The target was a type II toxin-antitoxin system RelE/ParE family toxin from unclassified Bacteroidota.

Target sequence: MVNSRIVKVKRQFDEQGREIVAYIRQKSEQNSQKFIYEVDKVTDQIKQTPKAFPQELNLPSKYNWYRFAIVMKSWKIVFKVTDKYLVFLSIVYAGRHPREVVKLRTSDYS

Starting nanobody, numbered sequentially along the chain: QVQLQESGGGLVQPGGSLRLSCAASGRTSGIYAMSWFRQAPGKEREFVATAAKTIPLTFYADSVQGRFTVSRDNAKNTVYLQMNSLKPEDTAVYYCAINDDPDDDGEPKYWGQGTQVTVSS

Co-folded model of the target and the binder:
Amino acid sequence: MVNSRIVKVKRQFDEQGREIVAYIRQKSEQNSQKFIYEVDKVTDQIKQTPKAFPQELNLPSKYNWYRFAIVMKSWKIVFKVTDKYLVFLSIVYAGRHPREVVKLRTSDYS
Amino acid sequence: QVQLQESGGGLVQPGGSLRLSCAASGRTSGIYAMSWFRQAPGKEREFVATAAKTIPLTFYADSVQGRFTVSRDNAKNTVYLQMNSLKPEDTAVYYCAINDDPDDDGEPKYWGQGTQVTVSS
Repeated sequence: MVNSRIVKVKRQFDEQGREIVAYIRQKSEQNSQKFIYEVDKVTDQIKQTPKAFPQELNLPSKYNWYRFAIVMKSWKIVFKVTDKYLVFLSIVYAGRHPREVVKLRTSDYS
Repeated sequence: QVQLQESGGGLVQPGGSLRLSCAASGRTSGIYAMSWFRQAPGKEREFVATAAKTIPLTFYADSVQGRFTVSRDNAKNTVYLQMNSLKPEDTAVYYCAINDDPDDDGEPKYWGQGTQVTVSS
């Protein structure tokens, strides 16, 4: 059994997830349920093998802490992985401007 | 095949509280998010709340935000709905639902039989 990392979910991640779900649900309850399911599945994959996911190039670090996953081709989860922690930082539209991604390093320390 | 069984419904006065439970049984290894829906007589079924499995994400319809709390016990494959500050508008049959098909583009595949919640003086 692999030793589990301590999983943390930043408040921003929760808020962004709820905003996306609310946005989708206004147009399709079916698609909102699919989105929740796919996020749940992708976050499970991240928990199992976090270092299999590509590095976030807008958040370079010496130890390759920041990585991302794509959900349903349109949404991007940014997370941090260290030996002890797995931290879900953000979920946003994948075409977000790089400056908004860079801000995640600052909020991670808060 | 998954089976869902709701419980905990009943008659309660406005302002009261109820706690619903939904246990999943059968082939539960692929279950992720578990959801609550409700349907009042003559109305369409509507979303109420969802609890994700993998991380503690919860989602609520605007009409219940701040009054209802969804939670789950992953070891028991059970989702709960704590309903506080109940209003007559919350009167409905409450259904538990899940989707276990990774290629499904649509509605939840498995539904419980429902439990009646009646809020009336």

Every structure and effect described here was computed, and none rests on binding measurements.

## Variant 1

Ala33→Asn in CDR1 and Thr54→Asn in CDR2 together ranked worse than the starting design, which remained the template. Asn33 added packing on target Ile36. Asn54 kept threonine's hydrogen bonds but stopped packing on target Thr43 and Lys47, and binder Tyr32 lost its hydrogen bond to target Asp44. The longer amides may have fitted this helix poorly, though neither swap was tested alone.

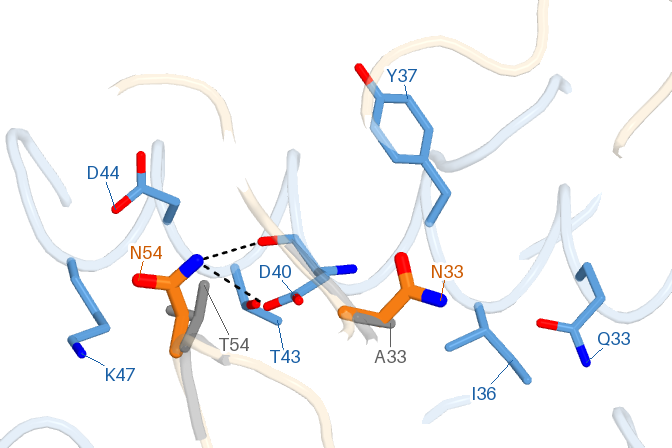
Ala33→Asn and Thr54→Asn near target Ile36, Asp40, Thr43 and Lys47, with old side chains gray, new ones orange and target residues blue. Here and below, any dashes link polar atoms that lie close in one sampled model; the discussion ignores those that don't recur across predictions.

## Variant 2

Tyr32→His in CDR1 was disfavored by the calculation. Tyrosine had lain across the target's helical Tyr37, Asp40, Lys41 and Asp44, hydrogen bonding to the last. Histidine kept the other contacts but lost Asp44 entirely, probably because its smaller ring could not reach that far.

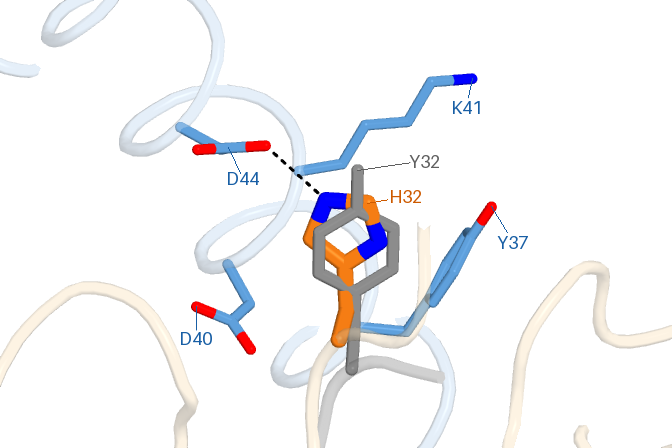
Tyr32→His beside target Tyr37, Asp40, Lys41 and Asp44.

## Variant 3

The predicted effect of Thr54→Leu with Pro102→Ala in CDR3 was negative. Leucine, which has no hydroxyl, kept only a backbone hydrogen bond to target Asp40 and packing on Asp44. Ala102 gave up proline's contact with target Tyr37. The binder also shifted, and its Tyr32 no longer hydrogen bonded to target Asp44. Either swap could have been responsible.

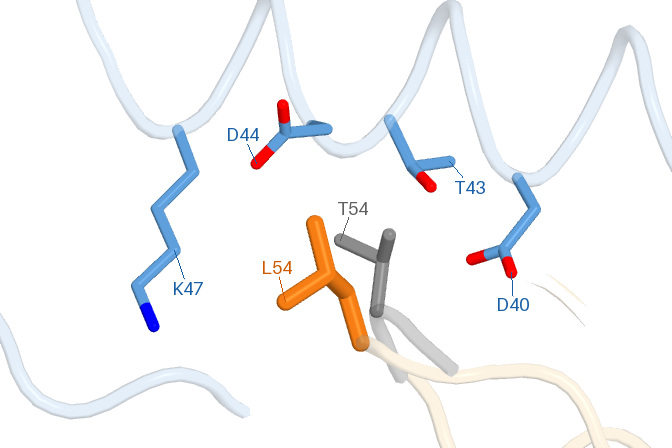
Thr54→Leu with target Asp40, Thr43, Asp44 and Lys47.

## Variant 4

Pro56→His in CDR2 plus Asp104→Thr in CDR3 ranked level with the template and were not kept. Proline had grazed target Val9, and the aspartate had made a backbone hydrogen bond to target Lys34. Neither replacement held a steady contact, suggesting that both interactions were dispensable.

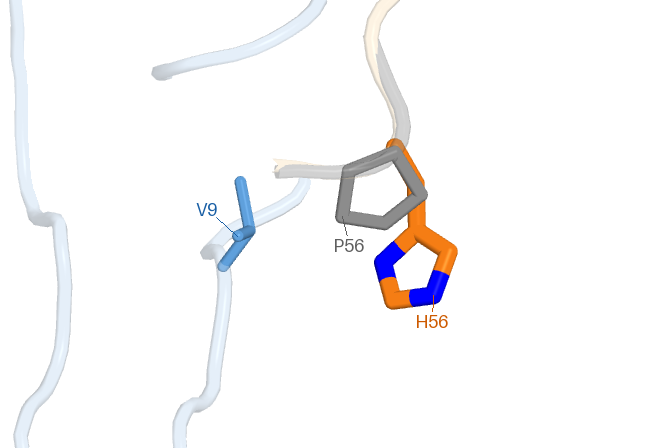
Pro56→His near target Val9.

## Variant 5

Thr54→Ser with Asp105→Ser in CDR3 scored above the template and replaced it. Ser54 preserved the hydrogen bonds to target Asp40 and Lys47 and added one to Thr43, although packing on Lys47 went. Dropping the methyl may have let the hydroxyl settle better against the helix. Ser105 only brushed target Gln30, whereas aspartate had also brushed Lys34, and binder Asp101 gained a backbone hydrogen bond to target Tyr37. The credit belonged to the pair.

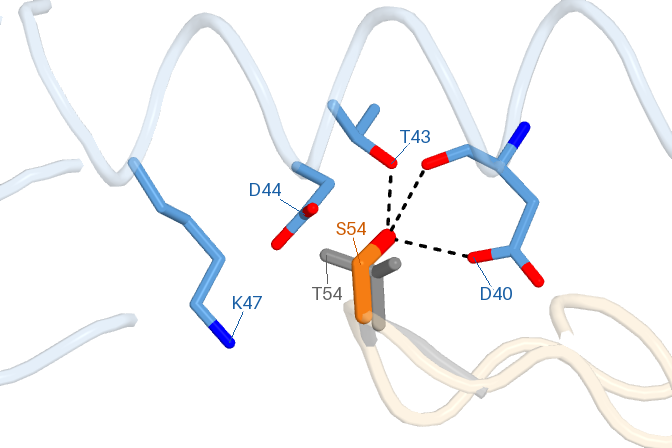
Thr54→Ser with target Asp40, Thr43, Asp44 and Lys47.

## Variant 6

Ile55→Phe in CDR2 and Asp100→Pro in CDR3 ranked far worse. Isoleucine had nestled among target Val9, Phe13, Thr43 and Phe88, a largely hydrophobic patch where strands meet helices. Phenylalanine left that patch and merely skimmed Lys47. Position 100 stayed in faint contact with target Tyr37, while hydrogen bonds from binder Tyr32 and Asp101 disappeared.

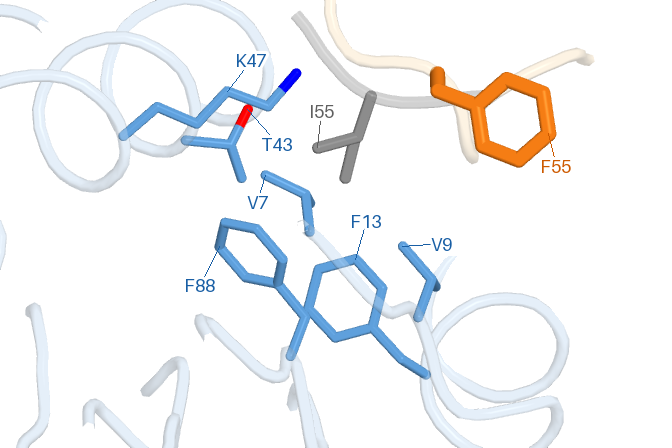
Ile55→Phe with target Val9, Phe13, Thr43, Lys47 and Phe88.

## Variant 7

On its own, Ile55→Phe was predicted to weaken binding greatly. The ring contacted target Phe13, Val39 and Thr43 but missed the strand residues Val9 and Phe88, and binder Tyr32 again lost its hydrogen bond. The swap therefore needed no help from Pro100 to do damage. A flat ring apparently could not fill the space as branched isoleucine did.

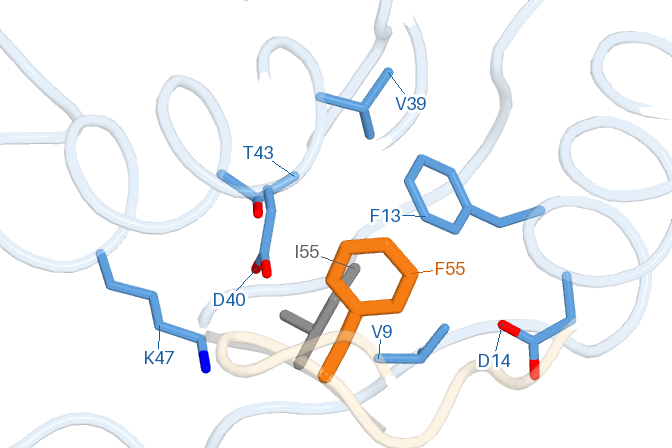
Ile55→Phe alongside target Val9, Phe13, Val39 and Thr43.

## Variant 8

Tyr32→Ser scored below the template. Of tyrosine's partners on the target, only Tyr37 remained. Serine offered a hydroxyl too, but presumably sat much too close to the backbone to reach along the helix to Asp44.

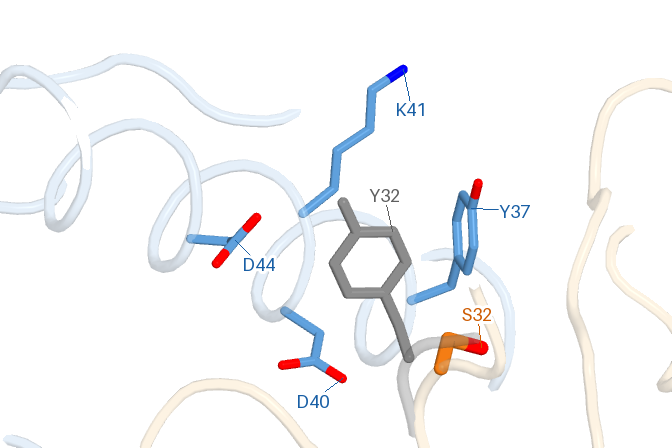
Tyr32→Ser facing target Tyr37, Asp40, Lys41 and Asp44.

## Variant 9

The calculation strongly disfavored Ile55→Tyr. Tyrosine held on to target Val9 but lost Phe13, Thr43 and Phe88. Binder Thr50 also came off target Ile36, and binder Asp101 lost its backbone hydrogen bond. As with phenylalanine, the ring's bulk and shape were the likely problem, with effects spreading beyond the patch.

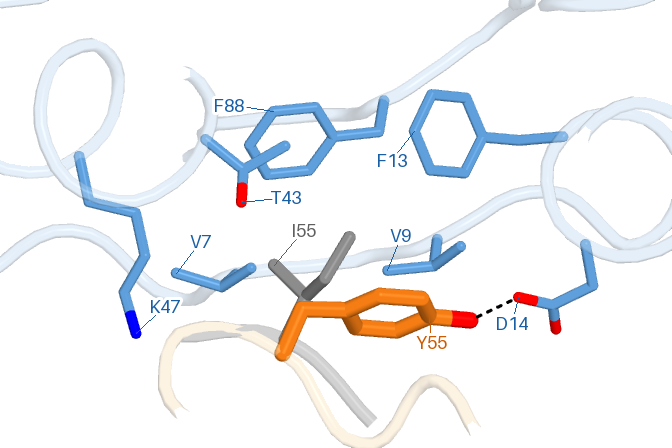
Ile55→Tyr with target Val9, Phe13, Thr43 and Phe88.

## Variant 10

Ala33→Val combined with Phe59→Tyr in CDR2 had a negative predicted effect. Tyr59 packed on target Arg18, Val21 and Ile36, just as phenylalanine had. Val33 gained packing on Ile36 but lost the backbone hydrogen bond to target Asp40. Binder Ser54 also gave up hydrogen bonds to Asp40, while gaining one to the target's Asp44 backbone. Crowding at position 33 was a plausible cause, but a cost from the new hydroxyl could not be excluded.

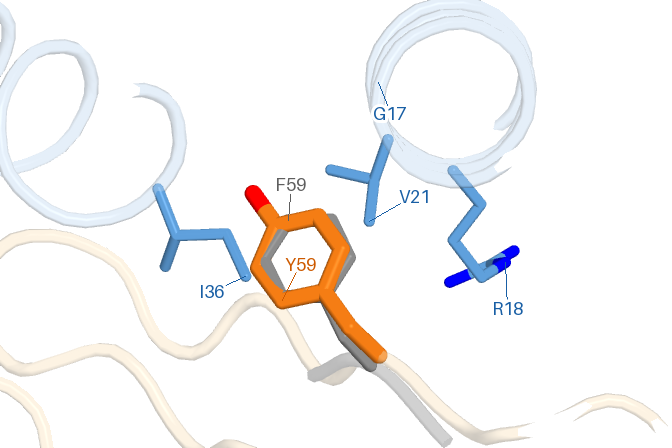
Phe59→Tyr with target Gly17, Arg18, Val21 and Ile36.

## Variant 11

Asn99→Asp and Asp100→Tyr, both in CDR3, had a roughly neutral predicted effect and were dropped. Asp99 packed on target Tyr37 as asparagine had, while Tyr100 found no lasting partner. Binder Asp104 came close to the like-charged target Glu38, with no evident net penalty.

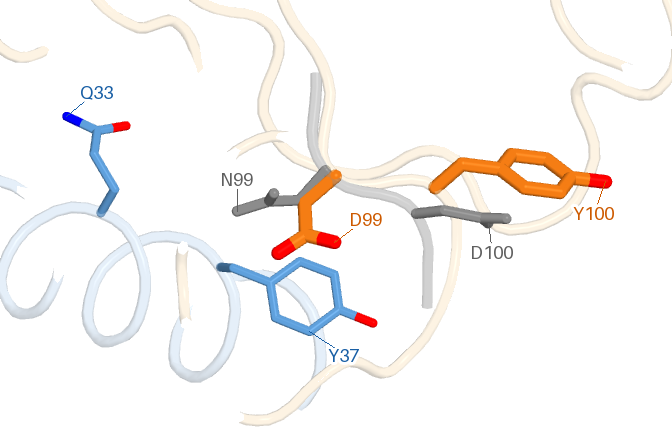
Asn99→Asp and Asp100→Tyr near target Gln33 and Tyr37.

## Variant 12

Asp101→Asn in CDR3 scored about the same as the template, which stayed in place. The backbone hydrogen bond to target Tyr37 faded to a light touch. Neither that bond nor the negative charge seemed to matter much.

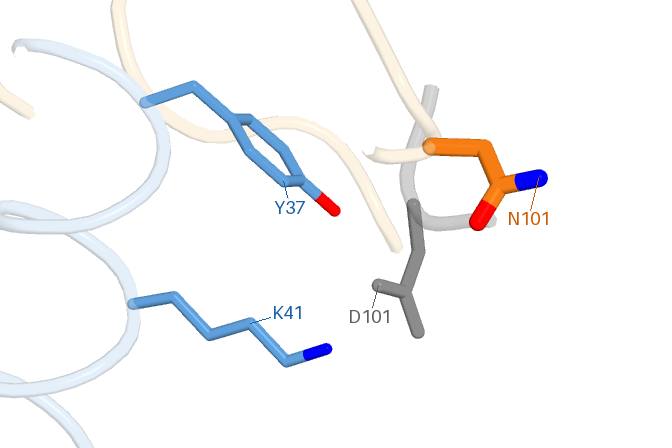
Asp101→Asn near target Tyr37 and Lys41.

## Variant 13

Asp100→Glu was neither favored nor disfavored, and was not carried forward. Both acids only grazed target Tyr37, so the extra methylene apparently brought nothing useful within reach.

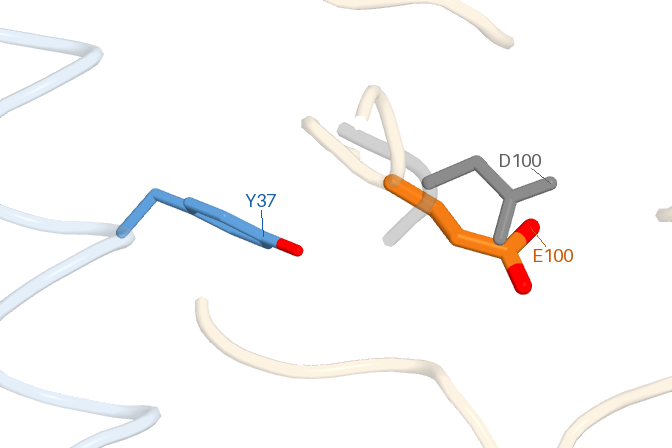
Asp100→Glu near target Tyr37.

## Variant 14

Thr50→Leu in CDR2 scored far below the template. Leucine packed on target Ile36 just as threonine had, but hydrogen bonds were lost between binder Ser35 and target Gln33, and between binder Tyr32 and target Asp44. The larger side chain may have wedged the surfaces apart, despite having a hydrophobic partner.

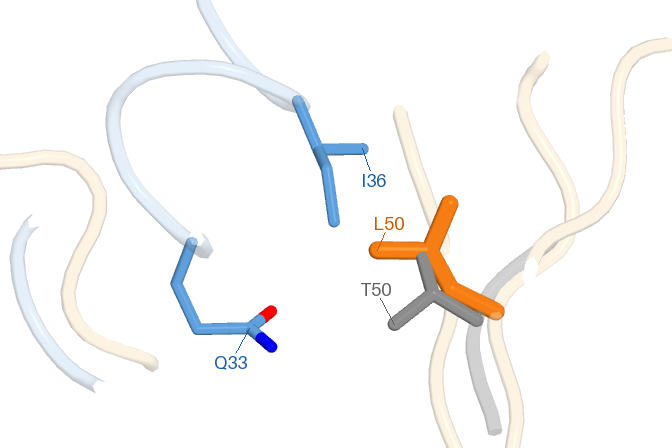
Thr50→Leu beside target Gln33 and Ile36.

## Variant 15

Ala52→Leu in CDR2 was predicted to strengthen binding, and this variant became the template. Alanine had scarcely reached target Asp40, whereas leucine packed against it, probably filling spare room beside the helix. Binder Thr50 lost its contact with target Ile36, and binder Tyr32 its hydrogen bond to target Asp44. Losing that bond was thus unlikely to be the whole explanation for earlier setbacks.

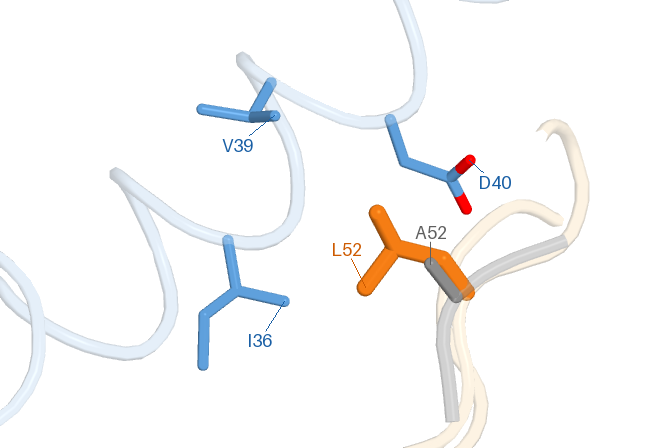
Ala52→Leu with target Ile36, Val39 and Asp40.

## Variant 16

Leu52→Phe left the ranking essentially unchanged, so leucine stayed. The ring kept the contact with target Asp40 and added Ile36 and Val39. The site evidently had room for an aromatic, but the contacts did not explain why wider packing brought no gain.

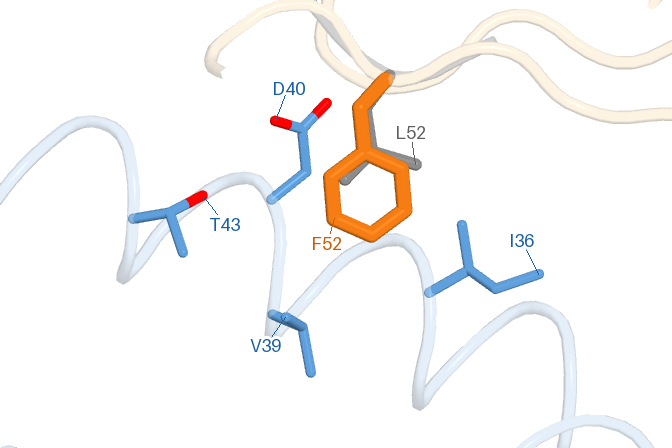
Leu52→Phe with target Ile36, Val39, Asp40 and Thr43.

## Variant 17

Tyr32→Ile ranked worse. Isoleucine packed on target Tyr37 and Asp40 but not Lys41 or Asp44, while the binder's framework Phe47 picked up target Gln33. This template already lacked the Tyr32 hydrogen bond, so the result pointed to tyrosine's long, broad packing surface as valuable in itself.

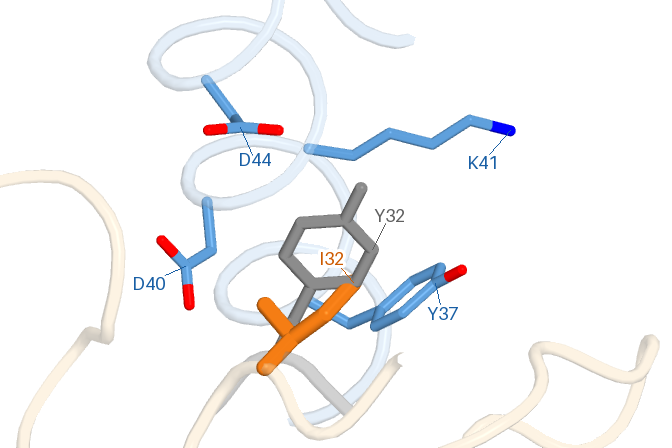
Tyr32→Ile against target Tyr37, Asp40, Lys41 and Asp44.

## What the predictions favored

The best design was variant 15, carrying Ala52→Leu, Thr54→Ser and Asp105→Ser. It ranked far better than the start, with a confidently modelled interface.

Final sequence: QVQLQESGGGLVQPGGSLRLSCAASGRTSGIYAMSWFRQAPGKEREFVATALKSIPLTFYADSVQGRFTVSRDNAKNTVYLQMNSLKPEDTAVYYCAINDDPDDSGEPKYWGQGTQVTVSS

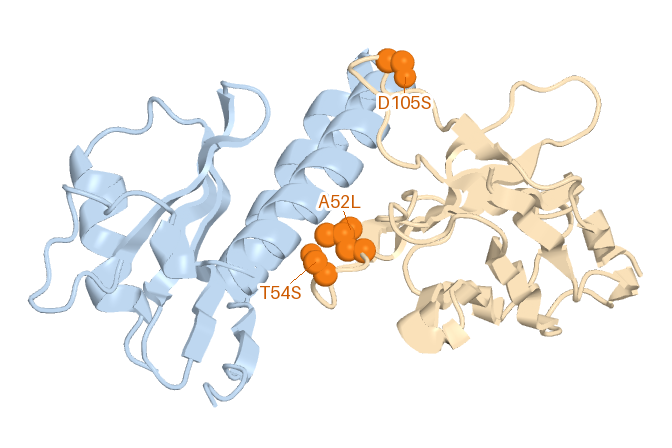
The whole final complex, with the target pale blue, the binder pale orange and side chains that differ from the start as orange spheres.

The modelled interface centered on the target helix carrying Asp40, which hydrogen bonded to binder Ala33, Lys53 and Ser54, largely through backbone atoms. Along this helix, the predictions favored tyrosine at binder position 32, leucine or phenylalanine at 52, and a small hydroxyl side chain at 54, although serine was only tested alongside Ser105. Next door, the target patch of Val9, Phe13, Thr43 and Phe88 strongly preferred branched isoleucine at binder position 55 to either aromatic tried.

Binder Phe59 covered target Gly17, Arg18, Val21 and Ile36, while framework Ser35, Phe37 and Phe47 met target Arg25, Glu29 and Gln33. None of these binder residues was varied alone, so their requirements remained open. CDR3 positions 99 to 101 and 104 tolerated several swaps without gain.

The predictions argued against rings at binder position 55, leucine at 50 and shorter side chains at 32. Less certainly, since those swaps came in pairs, they also argued against enlarging 33 or 54. Added bulk was favored only at 52, where the original side chain had barely reached the target.